The surface of the bacterial transcription elongation factor GreB that this binder covered was built mostly from loops, with a little helix and strand alongside. It offered a mixture of aromatic rings, aliphatic side chains, positive charges and backbone groups.

The target sequence: MAQAQPPKRYITPRGFERLREELHRLLHDERPRVTKEVAVAAAHGDRSENYEYKLGKKKLREIDGRIHRLQKMLESFEVVDPATRPRTDRVFFGATVTIEDEDGEETTYQIVGGDELDEALGKNRISYQAPLARALLGKREGDTVRVRRPKGETELTILRVEWV

The starting design, a helical minibinder of 85 residues: SSPEEEALFKLHDKIATLLQSIPVQAPYSPELTEKAEELWEKTVNVLQQIPQSDVGLRAQFEELKDEYQEILKEAEELKEEVEAQ

Folding the sequences together gives this model.
């Protein structure tokens, strides 16, 4: 059997740049700053400075761990810009999808990467890996999907698929 | 859309259903769940190529279908084990 290649994780350009900005800040601002704080604490020899030294060393380890994770993540992403994809009425990554529930209530979501869900990048975004998004992927405007929610199965109708 | 595209979308639907059906109570297999998650991700990768490219689509579909059938077989065996308890 040939070795399986791990699948690429999707992310939008905005989400990708936000993570790159975090990595840059960690490398060029936070780590140098905490390194200096540790060096200053190490130069003092009392108990409170020993505590600050240990705390600073712990923070450095956490920063280094985050740097390593970000570097791996950024190398593995496939960046998909919704605005540049050929337009289609099928739901794919990056689509903005309006759905209607059984009560006639409409909700609009953008399907994005799981690493870009924070509210600073916008509201009403769901990961393409979430159950709702999995049920929507590949479907067209007008299709009805059934989604299992904590309240039970719900039928949703796709009203619009947009690319913004 | 081509017959290959429609088959791939149907396979994606089957994989999504399979993921929801894999037992989460003992006896269960975290490895089986991980394989199914990875299969779903691979299928999404192929689906995302369709608006721009169809090169090698049939070969990719057949690989995904074979993997789906193996995971489905393991999931059915596990469900029978759960029901036998």
């Amino acid at each position: 059997m040939a070795q399986a290649q791990p699948p690429k994780r999707y992310i939008t350009p905005r989400g990708f740049e936000r993570l790159r900005e975090e990595l840059h800040r960690l490398l060029h601002d936070e780590r140098p700053r905490v390194t200096k704080e540790v060096a200053v604490a190490a130069a003092h020899g009392d108990r409170s400075e020993n505590y600050e030294y240990k705390l600073g060393k712990k923070k450095l380890r956490e920063i280094d761990g985050r740097i390593h994770r970000l570097q791996k993540m950024l190398e593995s992403f496939e960046v998909v810009d919704p605005a540049t994809r050929p337009r289609t009425d099928r739901v794919f990554f990056g689509a903005t999808v309006t759905i209607e529930d059984e009560d006639g209530e409409e909700t609009t979501y953008q399907i994005v990467g799981g690493d870009e869900l924070d509210e600073a990048l916008g509201k009403n975004r769901i990961s393409y890996q979430a159950p709702l998004a999995r049920a929507l992927l590949g479907k067209r405007e007008g299709d009805t999907v059934r989604v299992r929610r904590p309240k039970g199965e719900t039928e949703l109708t796709i009203l619009r698929v947009e690319w913004v | 859309s081509s017959p290959e595209e429609e088959a791939l979308f149907k396979l994606h639907d089957k994989i999504a259903t399979l993921l929801q059906s894999i037992p989460v109570q003992a006896p269960y297999s975290p490895e089986l769940t991980e394989k199914a998650e990875e299969l779903w991700e691979k299928t999404v990768n192929v689906l995302q190529q369709i608006p721009q490219s169809d090169v090698g689509l049939r070969a990719q579909f057949e690989e995904l279908k074979d993997e789906y059938q193996e995971i489905l077989k393991e999931a059915e065996e596990l469900k029978e084990e759960v029901e036998a308890q």

Every structure and outcome here came from a prediction model, and none was tested experimentally. Each design was made by editing the parent, meaning the best design up to that point. Edits always refer to binder residues. At the outset, the model could not place the binder on GreB with any confidence.

The first design carried p.Gly56Glu, and predicted affinity went down. Glutamate usually suits a helix better than glycine does, and this position lay in helix 3. But neither version had a reliable pose, so there were no contacts to explain the loss.

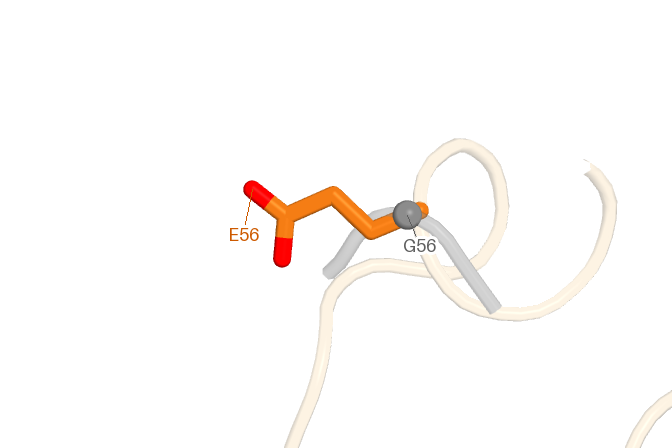
The p.Gly56Glu site, with no target residue near enough to draw; close-ups show the old side chain in gray, the new one in orange and target residues in blue. Throughout, dashed lines are the polar contacts of just the one model drawn; a bond that most other predictions lack is treated as absent in the text.

According to the model, p.Lys14Glu probably impaired recognition of the target. It swapped a positive charge for a negative one in helix 1. The binder's placement stayed uncertain, leaving the cause unknown.

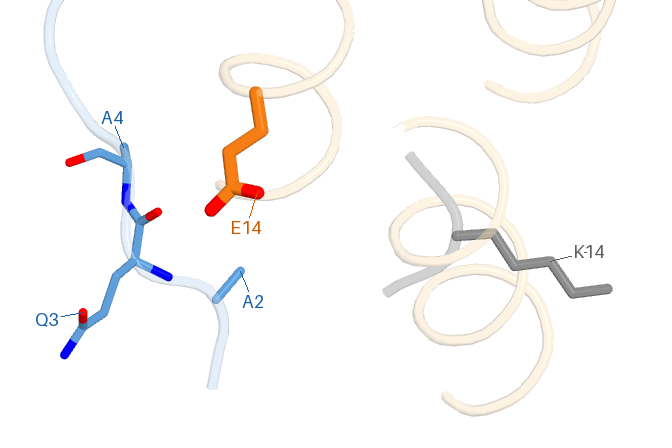
The p.Lys14Glu edit, with target residues Ala2, Gln3 and Ala4.

With p.Trp40Val, predicted binding deteriorated. A large aromatic ring in helix 2 gave way to a small branched side chain, which offers less surface and is less at home in a helix. Either could have mattered, but there was still no trustworthy pose to consult.

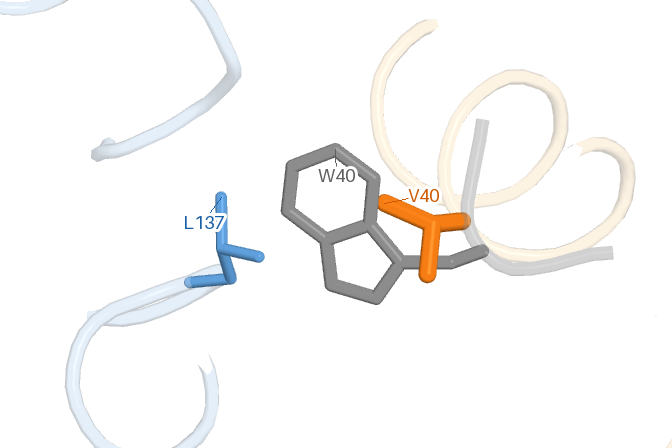
The p.Trp40Val edit beside target Leu137.

The edit p.Phe9Asn made for a poorer predicted binder. It replaced a hydrophobic ring in helix 1 with a small polar amide, again without settling the binder anywhere. The starting design remained the parent.

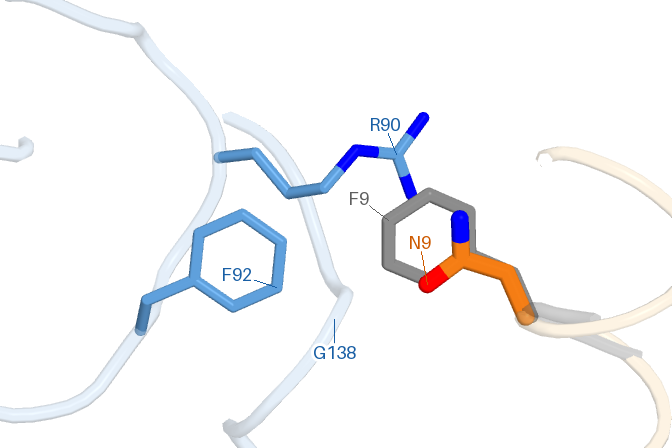
The p.Phe9Asn edit, with target residues Arg90, Phe92 and Gly138.

The p.Ser21Asp design was judged far better in predicted binding. Where the serine version had no dependable pose, the binder now docked, and Asp21 in helix 1 formed a salt bridge with target Arg148. A carboxylate pairs with arginine more strongly than a neutral hydroxyl can, which may have helped select one orientation. This design became the parent.

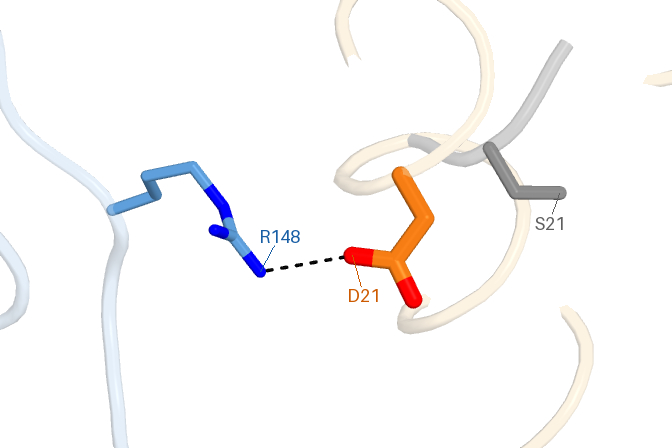
The p.Ser21Asp edit and target Arg148.

For p.Val44Ala, estimated affinity was far lower than the parent's. Val44, in helix 2, had nestled against the target's Tyr10 and Tyr128, and with alanine the confident pose disappeared. Trimming the valine's two methyl groups probably left too little side chain to reach those rings.

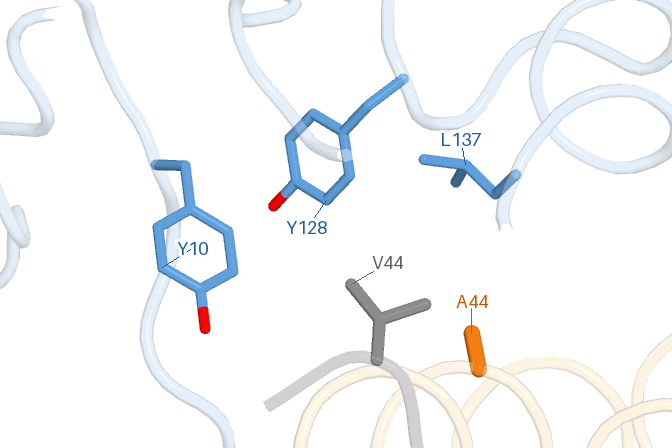
The p.Val44Ala edit among target residues Tyr10, Tyr128 and Leu137.

Next came p.Pro27Glu, and predicted affinity stayed about level. Neither residue at this loop position kept up a contact with GreB, which probably explains the tolerance. Elsewhere, the binder's Glu41 gained packing against target Tyr128, to no clear benefit. The edit was not kept.

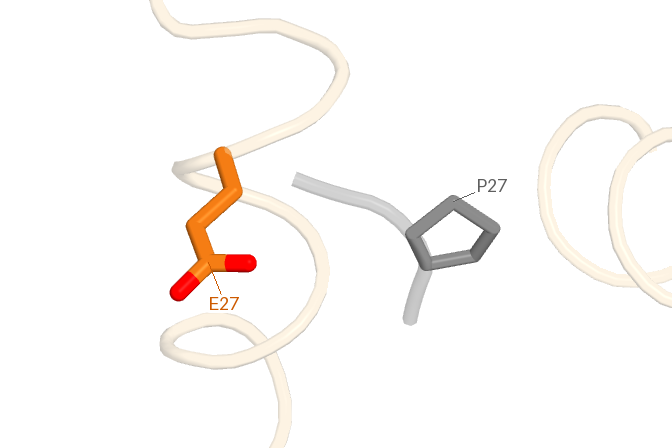
The p.Pro27Glu site, with no target residue within drawing range.

The model indicated that p.Phe9Tyr probably impaired recognition severely. In the parent, Phe9 rested against target Arg90, Phe92 and Gly138, but the tyrosine version could not be placed reliably. Tyrosine adds only a hydroxyl, so the site may have lacked room for it or a partner to hydrogen-bond with it. Together with the earlier asparagine result, this suggested a preference for a nonpolar ring.

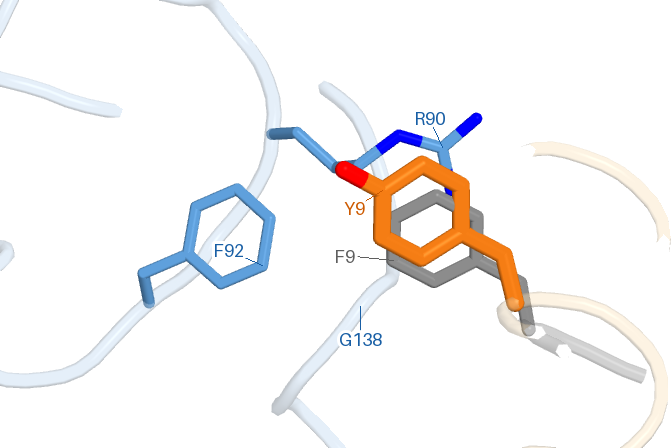
The p.Phe9Tyr edit, with target residues Arg90, Phe92 and Gly138.

With p.Leu19Met, modelled binding weakened. Both side chains lay against target Arg134 from helix 1, so the contacts did not account for the difference. Methionine's greater flexibility may have made the same contact costlier to hold.

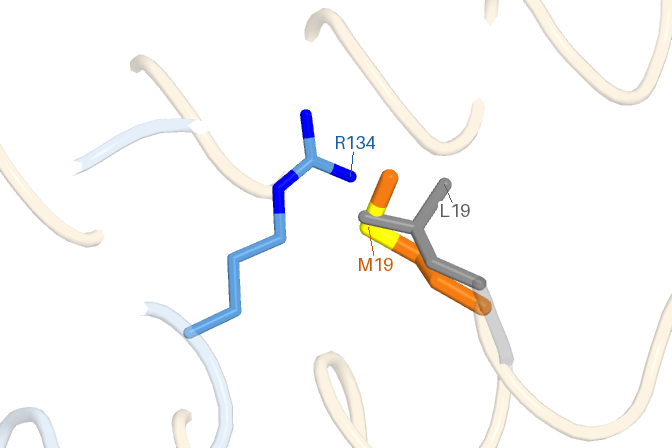
The p.Leu19Met edit next to target Arg134.

Relative to the parent, p.Glu41Trp gave a far poorer predicted binder. Glu41, in helix 2, had packed against target Pro7 and made a hydrogen bond to Gln129. Tryptophan cannot accept a hydrogen bond as a carboxylate does, and it needs much more space. Either change might explain why the binder lost its defined position.

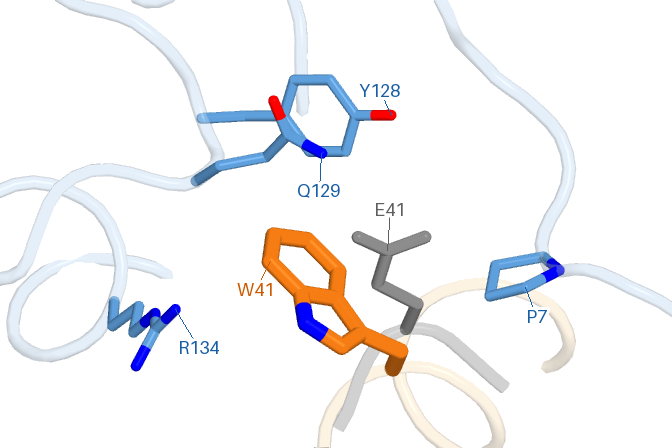
The p.Glu41Trp edit, with target residues Pro7, Tyr128, Gln129 and Arg134.

Binding of the p.Gln52Tyr design was predicted to be better. This loop glutamine had made no lasting contact, whereas tyrosine reached target Pro86. Aromatic faces sit well against proline rings, so the new packing was a plausible source of the gain. Nearby, the binder's Gln48 traded its hydrogen bond to the backbone of target Phe93 for one to Arg85. Tyr52 joined Asp21 in the new parent.

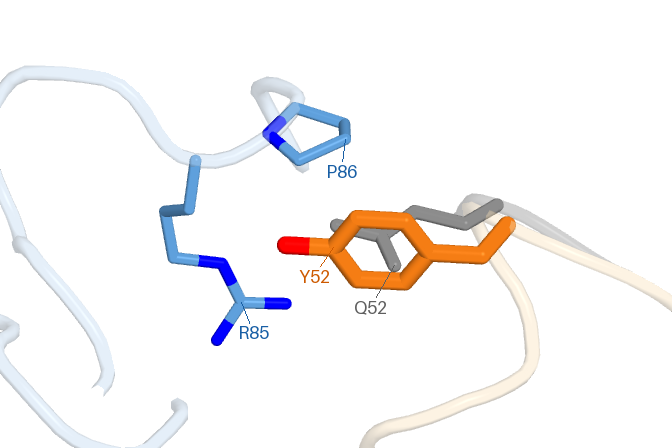
The p.Gln52Tyr edit, with target residues Arg85 and Pro86.

The affinity of p.Gln49Glu was estimated to be far higher than the parent's. The local change in helix 2 was modest: glutamine had grazed target Glu78, and glutamate only brushed Lys8. A negative charge may have suited this largely positive surface, but the clearer changes were elsewhere.

The binder's Glu5 gained a salt bridge to target Arg90, and Trp40 a hydrogen bond to the backbone of Tyr128. His12 switched from packing against target Leu137 to hydrogen-bonding with its backbone. Meanwhile, Leu19 left target Arg134, and Gln20 released the backbone of Arg148. The binder appeared to have reseated itself, and this design became the parent.

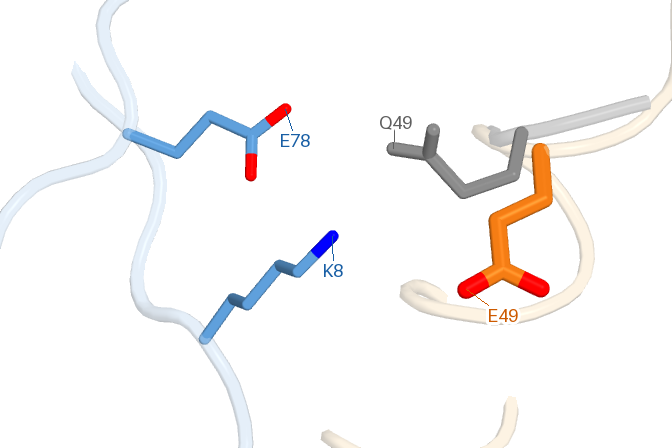
The p.Gln49Glu edit, with target residues Lys8 and Glu78.

With p.Glu5Arg, predicted affinity dropped sharply. Glu5, in helix 1, had both packed against target Arg90 and paired with its charge. Arginine held no steady contact, as one would expect when like charges meet. The effect also spread to helix 2, where Trp40 lost its hydrogen bond to target Tyr128, and Glu41 lost its packing on that residue and a salt bridge to Arg9. His12 and Leu19 returned to their earlier packing.

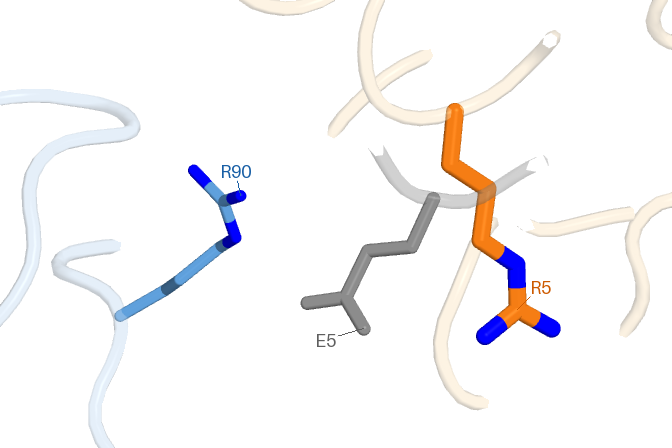
The p.Glu5Arg edit and target Arg90.

By the model's account, p.Gln48Thr probably damaged recognition badly. In this parent, Gln48 reached from helix 2 to target Tyr10, Phe92 and Phe93, and its hydrogen bond to the Phe93 backbone was back in place. Threonine kept only the Tyr10 contact, probably because it was too short to span the site. The salt bridges from Glu5 and Glu41 and the hydrogen bond from Trp40 went too.

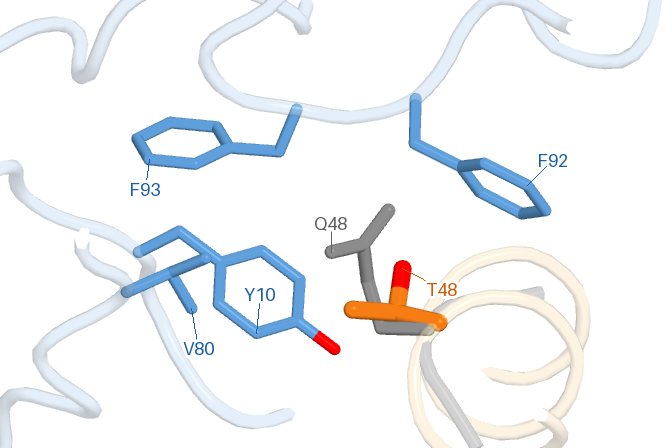
The p.Gln48Thr edit among target residues Tyr10, Val80, Phe92 and Phe93.

With p.Tyr52Gly, predicted binding deteriorated greatly. Removing the ring ended the contact with target Pro86, and glycine may also have loosened the loop. The same two salt bridges and the Trp40 hydrogen bond were lost, while His12, Leu19 and Gln20 resumed their older contacts. Three separate edits had thus produced a similar shift, suggesting that the favored arrangement needed support at several points at once.

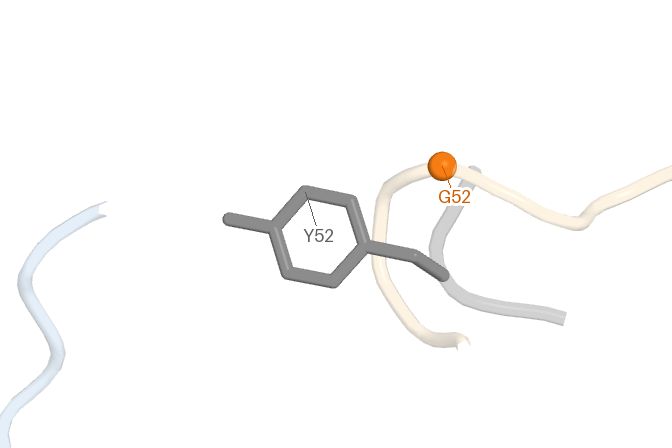
The p.Tyr52Gly site, with no target residue close enough to show.

The best design overall was p.Ser21Asp + p.Gln49Glu + p.Gln52Tyr. It had a confidently modelled interface and far better predicted binding than the start.

Its sequence: SSPEEEALFKLHDKIATLLQDIPVQAPYSPELTEKAEELWEKTVNVLQEIPYSDVGLRAQFEELKDEYQEILKEAEELKEEVEAQ

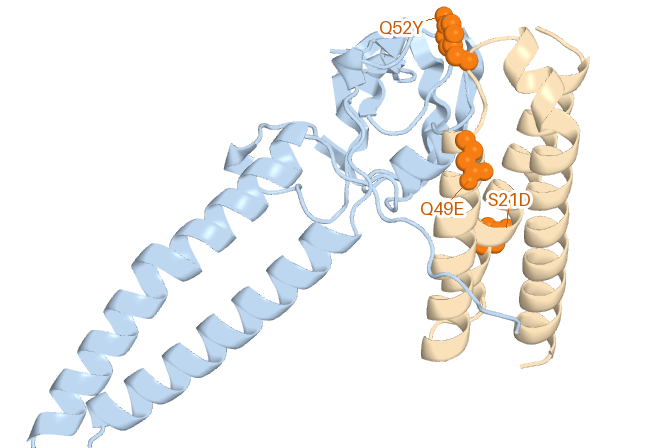
The final complex, with the target in pale blue, the binder in pale orange and the side chains that differ from the start as orange spheres.

For this face of GreB, the predictions favored a snug nonpolar center. On the binder, that meant phenylalanine at 9 against target Arg90, Phe92 and Gly138, and valine at 44 against Tyr10 and Tyr128. They also favored tryptophan at 40, a long amide at 48 to reach the target's Phe93 backbone, and an aromatic ring at 52 for Pro86. The binder's His12, Asn45 and Leu47 contributed contacts too, but were never varied.

Around that center, the predictions favored acidic side chains: Glu5 for target Arg90, and Glu41 for Arg9, Tyr128 and Gln129. The untested Asp13 likewise paired with target Lys139. Asp21 and Glu49 each brought a large predicted gain, although neither was among the final interface's main contacts. The edits to avoid, by these predictions, were smaller side chains at 40, 44, 48 or 52, polar groups at 9, methionine at 19, a bulky ring at 41, and a positive charge facing the target's Arg90.